# Reviewing a minibinder against an oyster CD209 antigen-like protein

The binder covers a surface of CD209 antigen-like protein B, from the oyster family Ostreidae, that is formed by one face of a helix, the neighboring loops and short stretches of strand. Exposed leucines and isoleucines sit there alongside polar and charged side chains. All structures and binding effects here are computed estimates, and none has been tested by experiment.

The target sequence, which may be one domain of the protein: MSIAALFMMLVIAQTSQGFSWVRGNRVCPRGWNLYGRHCYLFSKEKVNLKDAISKCADAVGSGRLAEVGGYREEKWLELQIKLRGMHDGVWMGASDILKENKFLKLSNARKIKYTNWNKGEPNNASKKEHCVEWVGNGKWNDNSCGKKNFFVCEHV

The starting design, a helical minibinder of 92 residues: MSSSEKEVRKKQYKTILELLDELEEVVEEQLKTGKAEQEIINYVEFIDLVVAVMAQANRELAKKMMEAIDGKVDAEKVEKLVKEFKEEVKSQ

Predicted starting complex, target first:
């Protein structure tokens, strides 16, 4: 047995048994894109919000609609959406359907803190538009949860 | 079921309980103000979102929740169903 073969076997055994031991290198599932400590999937199809939730969950075990926690994540997502031609609206994981203007994260029912609303959005007169989407200028809009949009999944 | 799968499932149930807690609070408040019936469509749509989240963790329970709100429901029935759903999720 050569020294090179032994070294290769030790490396393979460490990576196969101690996959969690590769610290500092986050690996995303095939087709997902790394940003920060999270993995993101950008849809190729348009669906309503309910179906988007289901598709993110089906893609990976803890998959959910993306929730934007800050400016840097927002700008990265906007760039990715633009580069992929996702122009007609993109679902994210927030809704005020239970109480107008109280936007809750669908992952834990807590009120969103970071926002990037388009000017004049959301307004108090929008009683049928309770779901949050990115629109063509990179800002947020509320819209009918039944609208068919692209969507972004997040996996932590 | 593996240890990591149990942890994922446990977090999914916690999320579902938090969503149902918020719905319960809103429905109870609106029953007191007399506005609950005019919001019934929104409550049903929110349950649809919870069902979508639940289906990943427990397909049978998600189907049960969908079937329970199928048809005509009033706000008092929604409140009772939400309490029952929470108890079923807790028993998992």
């Amino acid at each position: 047995m050569s020294i090179a073969a032994l070294f290769m076997m030790l490396v393979i055994a460490q990576t196969s048994q101690g996959f969690s031991w590769v610290r500092g290198n986050r690996v995303c599932p095939r087709g997902w894109n790394l940003y920060g400590r999270h993995c993101y999937l950008f849809s190729k199809e348009k669906v309503n919000l309910k179906d988007a939730i289901s598709k993110c969950a089906d893609a990976v075990g803890s998959g959910r609609l993306a929730e934007v926690g800050g400016y840097r994540e927002e700008k990265w997502l906007e760039l990715q959406i633009k580069l992929r031609g996702m122009h007609d609206g993109v679902w994210m994981g927030a809704s005020d359907i239970l109480k107008e203007n109280k936007f809750l994260k669908l992952s834990n029912a807590r009120k969103i803190k970071y926002t990037n609303w388009n000017k004049g959005e959301p307004n108090n007169a929008s009683k049928k538009e309770h779901c949050v989407e990115w629109v063509g200028n990179g800002k947020w809009n509320d819209n009918s949860c039944g609208k068919k949009n692209f969507f972004v999944c997040e996996h932590v | 079921m593996s240890s990591s799968e149990k942890e994922v499932r446990k977090k999914q149930y916690k999320t579902i309980l938090e969503l149902l807690d918020e719905l319960e609070e809103v429905v109870e408040e609106q029953l007191k103000t007399g506005k609950a019936e005019q919001e019934i469509i929104n409550y049903v749509e929110f349950i649809d979102l919870v069902v979508a989240v639940m289906a990943q963790a427990n397909r049978e329970l998600a189907k049960k929740m969908m079937e329970a709100i199928d048809g005509k429901v009033d706000a008092e029935k929604v409140e009772k169903l939400v309490k029952e759903f929470k108890e079923e999720v807790k028993s998992q």

The binder's first helix runs along the target loop containing L98 and L104 to A109. Its second helix lies against target I97, L98 and the helical residues L49, K50 and I53. Every mutation is in the binder, and each trial is compared with the parent sequence, meaning the best design so far.

## 1. Positions 19, 22, 46 and 48

The mutations are L to M at position 19, E to R at 22, F to L at 46 and D to N at 48. Together they are strongly disfavored by the calculation and are dropped. No reliable bound arrangement emerges. In the parent, binder L19 touches target L106 and A109, F46 covers target I97 and L98, and D48 lies against target K50. Binder E22 forms a salt bridge with target K102, which arginine would probably repel, but no single mutation can be blamed.

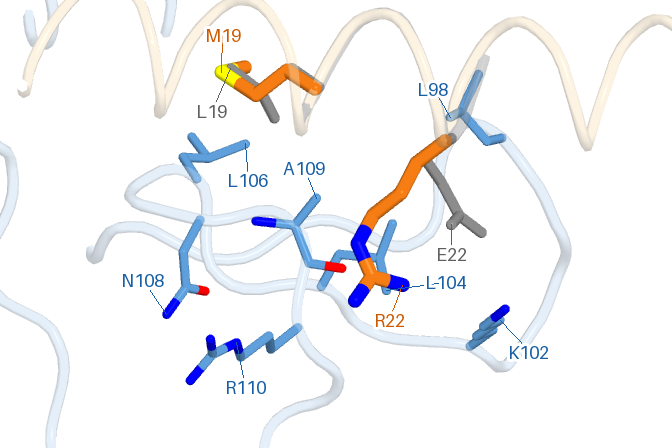
E22R and L19M, laid onto the earlier pose near target L98, K102, L104, L106 and A109, with old side chains gray, new ones orange and target residues blue. These views use one predicted model apiece and draw its polar contacts as dashes; the description keeps to bonds found in a majority of the models.

## 2. Position 56

Changing Q to K at position 56 is predicted to boost binding, and the mutation is kept. The glutamine, in the third helix, rests on target A57, whereas the lysine has no lasting partner. The binder shifts: its Q12 and T15 lose backbone hydrogen bonds to target G61 and S107, T15 moves to target N108, and its N42 and Y43 reach target L98. The benefit may come from this reseating.

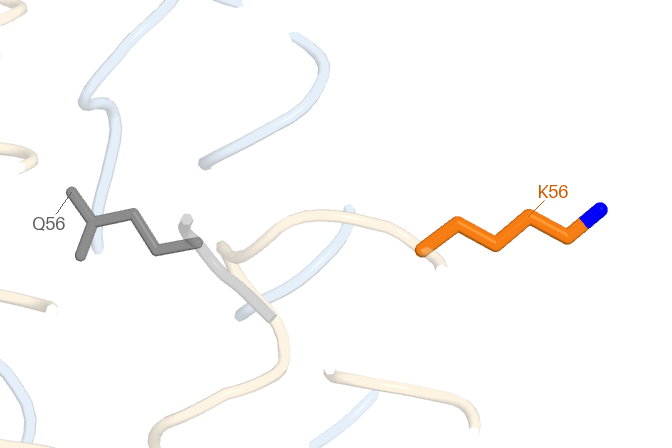
Q56K, with the old binder laid onto the new pose and no target residue close enough to draw.

## 3. Positions 19, 48, 50 and 52

This trial combines L to I at position 19, D to N at 48, V to A at 50 and A to K at 52. The variant is much less likely to bind, by the model, which cannot place it with confidence. Asparagine gives up the charge that pairs binder D48 with target K50. A long lysine may also fit poorly where binder A52 sits against target I53. The other two positions only graze the target in the parent.

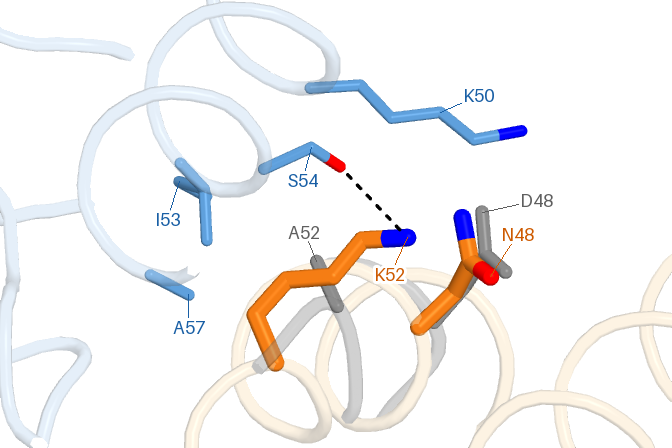
A52K and D48N with target K50, I53, S54 and A57.

## 4. Position 15

Replacing T with I at position 15 is expected to hurt. Both side chains lie against target N108, so the contacts do not explain the difference. One possibility is that this polar neighbor suits a hydroxyl better than extra hydrocarbon.

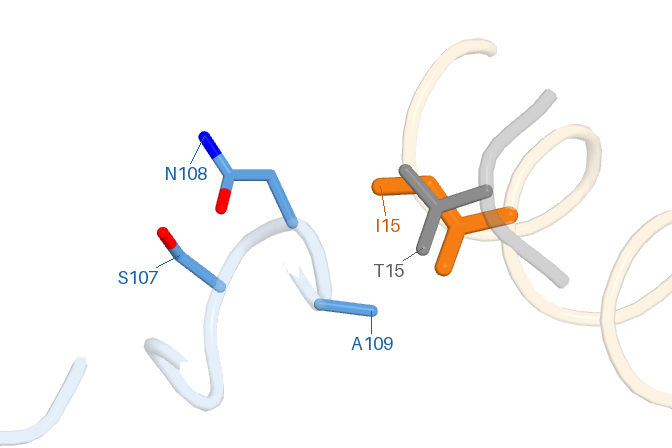
T15I beside target S107, N108 and A109.

## 5. Position 42

The mutation N to D at position 42 underperforms in silico. This second-helix residue trades its contact with target L98 for one with I97. Both neighbors are hydrophobic, so the likely cost is partly shielding a negative charge from water with nothing to balance it.

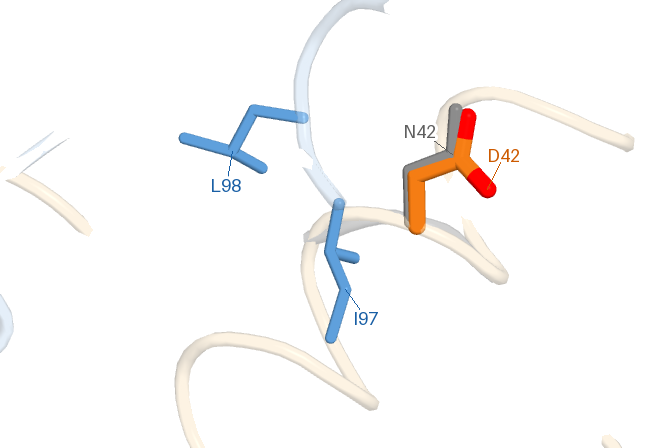
N42D next to target I97 and L98.

## 6. Positions 4 and 9

S to R at position 4 and R to H at 9 are jointly favored by the calculation, and both enter the parent sequence. The serine has no regular target contact, but the longer arginine reaches V156, the last residue of the target chain, despite approaching the like charge of target R26. Position 9 stays off the interface. The added reach is a plausible explanation, although neither mutation is tested alone.

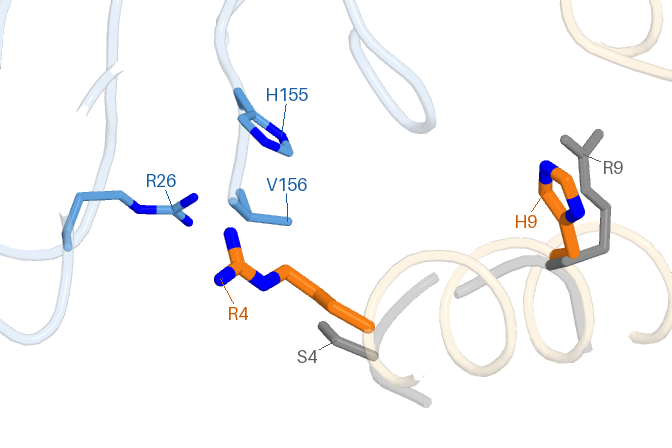
S4R and R9H, with target R26, H155 and V156.

## 7. Position 5

Exchanging E for L at position 5 is predicted to diminish binding. Either residue touches target G61, and the variant even adds a contact between binder N42 and target I97. The contacts leave the result unexplained, though a glycine offers little surface for burying a leucine.

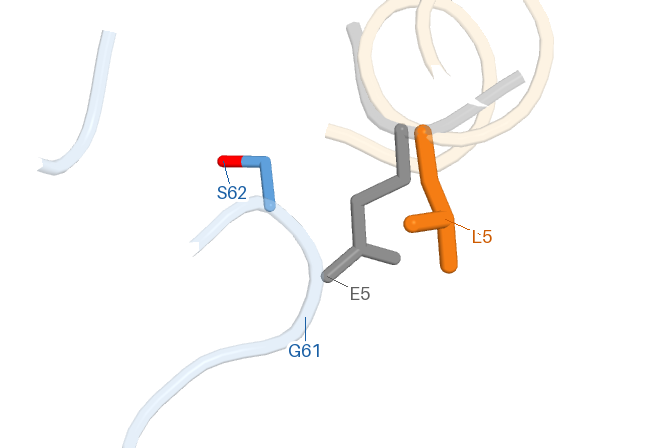
E5L near target G61 and S62.

## 8. Position 46

With F to L at position 46, the design is less likely to bind, by the model. The phenylalanine now spans target I97, L98, L104, L106 and A109, while leucine reaches only I97 and L98. Binder L49 also loses target I97, and a new hydrogen bond from binder N42 to the target L98 backbone does not compensate. This hydrophobic patch appears to need the breadth of a ring.

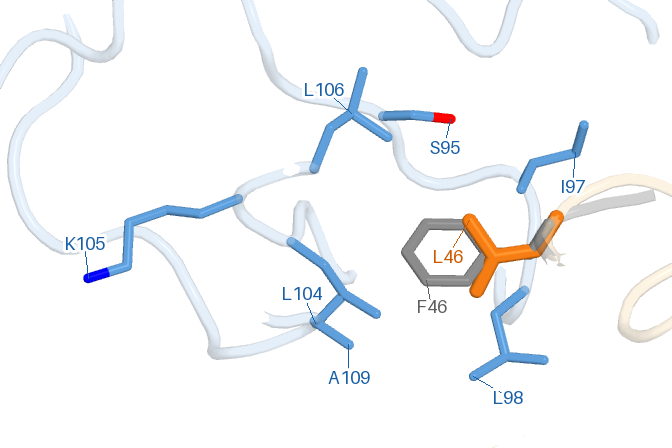
F46L among target I97, L98, L104, L106 and A109.

## 9. Positions 8, 42, 48 and 53

The calculation disfavors the combination of V to I at position 8, N to L at 42, D to G at 48 and V to T at 53. Isoleucine keeps the valine's contact with target S62, but the new leucine and threonine only brush the target, and binder L49 slips off target I97. Glycine removes the salt bridge to target K50 and may loosen the second helix, making it a reasonable but unproven suspect.

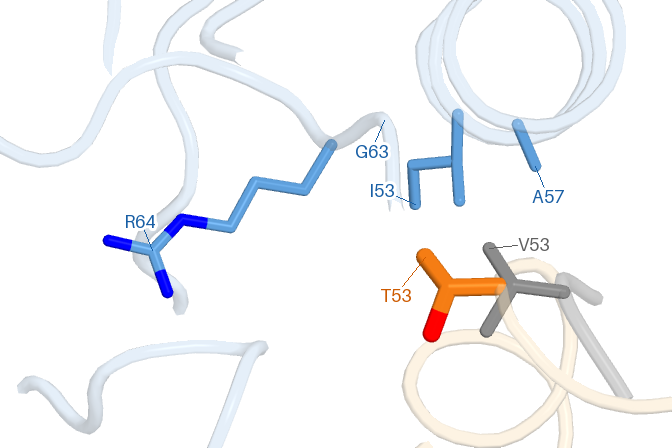
V53T with target I53, A57, G63 and R64.

## 10. Position 53

Going from V to G at position 53 outperforms the parent in silico and is carried forward. The valine presses on target A57, while glycine only skims I53 and A57. Elsewhere, the binder A52 backbone gains a hydrogen bond to target S54, and binder R59 forms a salt bridge with target D58. Removing the branched side chain probably lets the binder settle against the target helix, outweighing glycine's usual cost to helical stability.

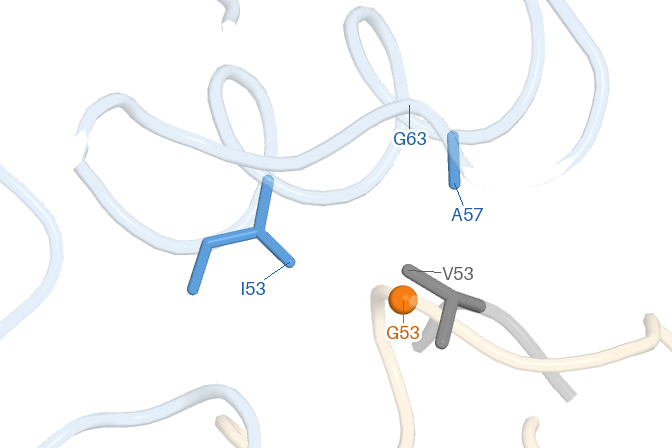
V53G facing target I53, A57 and G63.

## 11. Positions 18, 42, 50 and 59

Here the mutations are E to I at position 18, N to M at 42, V to K at 50 and R to E at 59. The set is expected to hurt badly. Binder positions 18 and 59 lose their salt bridges to target R110 and D58, and methionine contacts target L98 instead of I97. Lysine brings a charge against target L106 and S107, while binder L19, L49 and A52 lose their respective contacts with target A109, L106 and S54. The damage may well be cumulative.

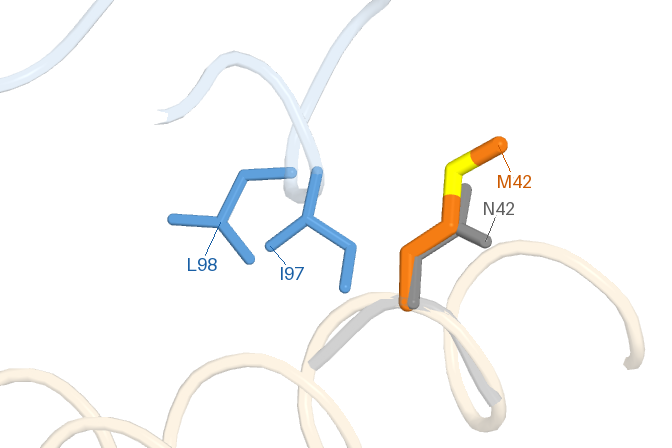
N42M beside target I97 and L98.

## 12. Positions 5, 48, 50 and 59

A variant with E to L at position 5, D to W at 48, V to M at 50 and R to K at 59 underperforms in silico. Tryptophan touches target K50 but cannot replace the salt bridge, and lysine, though positive, fails to hold target D58. Methionine makes only glancing contacts, and binder L49 loses target I53. The leucine, again on target G61, is already disfavored alone, so the others' shares are uncertain.

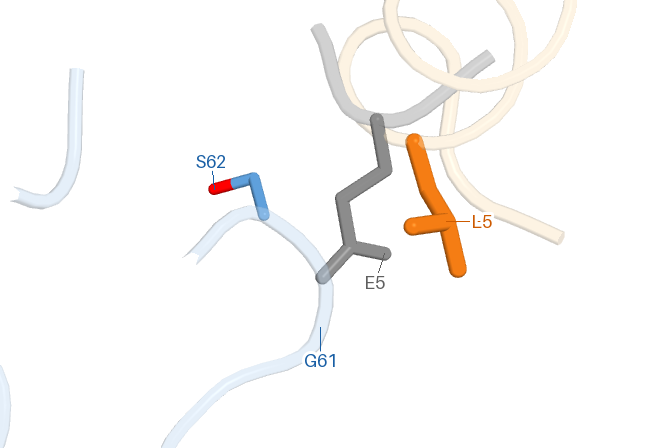
E5L with target G61 and S62.

## 13. Position 30

Mutating Q to E at position 30 leaves predicted binding essentially unchanged, and the parent sequence stays. Neither side chain engages the target consistently from this part of the first helix, which fits the neutral result.

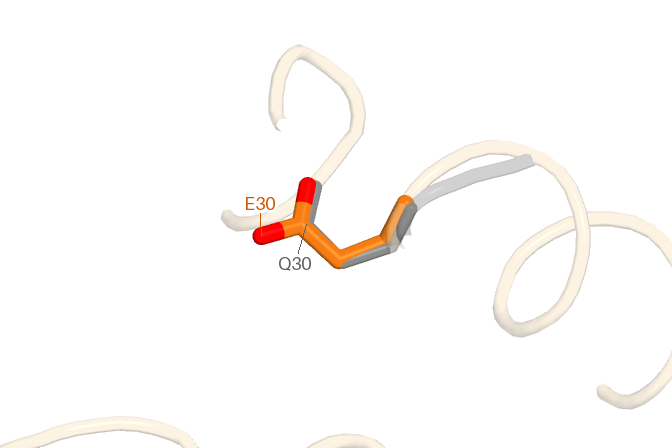
Q30E, with no target residue near enough to be shown.

## 14. Positions 8, 9, 13 and 16

The first helix receives V to F at position 8, H to K at 9, Y to N at 13 and I to A at 16. The result is more likely to bind, by the model, and becomes the parent sequence. Valine touches only target S62, whereas the ring extends to R64 and V156, and binder V50 firms up against target L106. Phenylalanine is the most direct explanation, since the other positions make no persistent target contact, but they could contribute by changing how the binder's helices fit together.

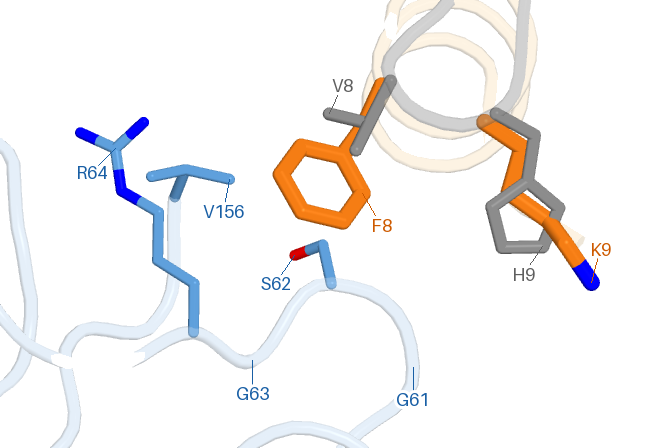
V8F and H9K, with target S62, R64 and V156.

## 15. Positions 4 and 46

Pairing R to L at position 4 with F to D at 46 is predicted to diminish binding sharply. The model finds no convincing complex. Leucine cannot reproduce the arginine's hydrogen bond to the target V156 backbone, and aspartate would put a charge into the hydrophobic patch around target I97, L98 and L106. Given trial 8, losing the ring is probably a major part of the cost.

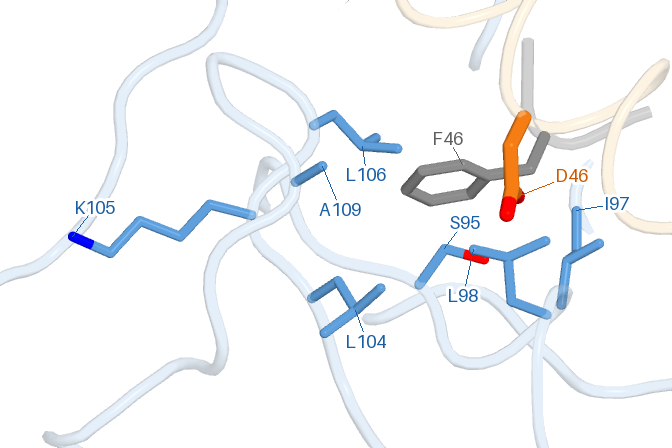
F46D, laid onto the earlier pose among target I97, L98, L104, L106 and A109.

## 16. Positions 5, 8, 49 and 52

E to D at position 5, F to M at 8, L to Q at 49 and A to G at 52 together underperform by a wide margin in silico. Aspartate adds hydrogen bonds to target S62 and H155, but methionine loses target R64 and V156. Glutamine bonds to the target K50 backbone while giving up L106, and glycine loses the alanine's contacts with target K50, I53 and S54. The new polar bonds seem a poor exchange for close nonpolar contact.

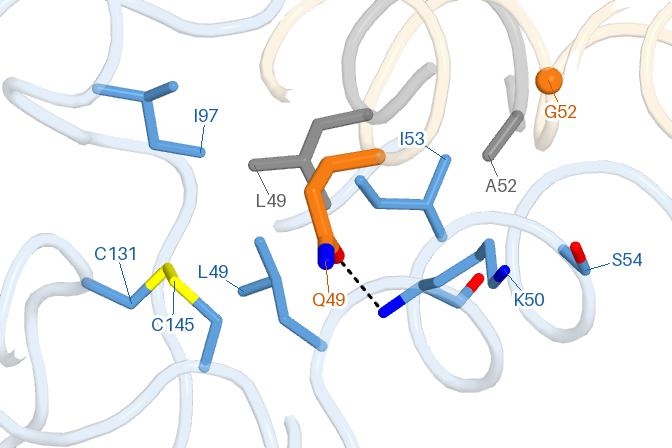
L49Q and A52G, with target L49, K50, I53, S54 and I97.

## 17. Positions 8, 48, 50 and 52

The mutations F to Y at position 8, D to P at 48, V to F at 50 and A to L at 52 are collectively expected to hurt. Tyrosine hydrogen-bonds to target R64 but leaves V156. Proline removes the salt bridge to target K50 and may distort the helix, while leucine loses target I53 and S54. The new phenylalanine spreads across target L106 to A109, possibly crowding out binder T15 and L19, which lose their contacts with that loop.

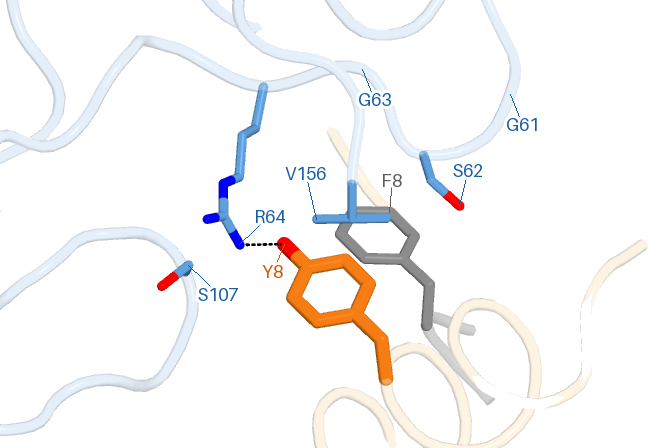
F8Y near target S62, R64, S107 and V156.

## 18. Positions 46 and 49

F to Y at position 46 with L to W at 49 is disfavored by the calculation. Tyrosine gains a hydrogen bond to the target K105 backbone but loses L104. Tryptophan reaches well beyond the leucine, out to target S95, C131 and C145. Meanwhile binder L19, V50 and A52 lose target A109, L106 and K50, respectively, suggesting that the added bulk props their neighbors away from the surface.

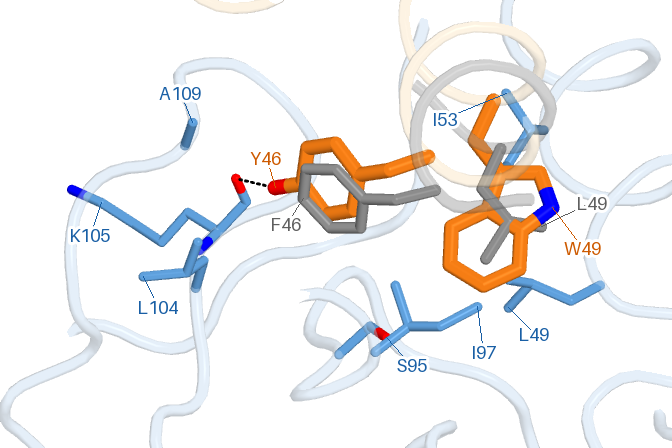
L49W and F46Y, with target L49, I53, S95, I97, L104 and K105.

## The resulting design

The best design comes from trial 14. It has a confidently modeled interface and is predicted to bind far better than the start. It carries S to R at position 4, V to F at 8, R to K at 9, Y to N at 13, I to A at 16, V to G at 53 and Q to K at 56.

Its sequence: MSSREKEFKKKQNKTALELLDELEEVVEEQLKTGKAEQEIINYVEFIDLVVAGMAKANRELAKKMMEAIDGKVDAEKVEKLVKEFKEEVKSQ

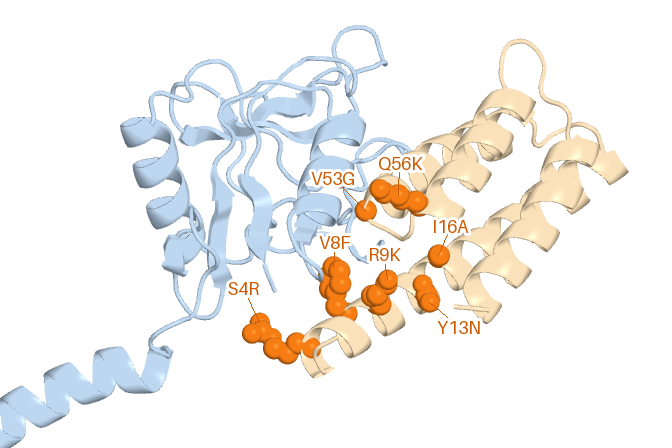
The whole final complex, with the target pale blue, the binder pale orange and side chains that differ from the start as orange spheres.

## What this target asks of a binder

The predictions favor a hydrophobic center on the second helix. Binder F46 covers target I97, L98, L104, L106 and A109, and leucine in its place is disfavored. Around it, binder L49 meets target L49, K50 and L106, V50 meets target L106, and Y43 meets target L98. Facing the target helix, small residues fare best: alanine at binder position 52 and glycine at 53.

At the rim, the favored design pairs binder D48 with target K50 and R59 with target D58. Its first helix extends the interface through R4 and F8 near target V156, with L19 on target A109. Evidence for these residues, and for positions 49, 50 and 52, comes from combined mutations, so their individual value is less certain.

Single mutations support lysine over glutamine at binder position 56, and argue against leucine at 5, isoleucine at 15 and aspartate at 42. More broadly, the calculations discourage placing charge against the hydrophobic patch, breaking the rim's salt bridges, or adding bulk that gains contacts at its neighbors' expense.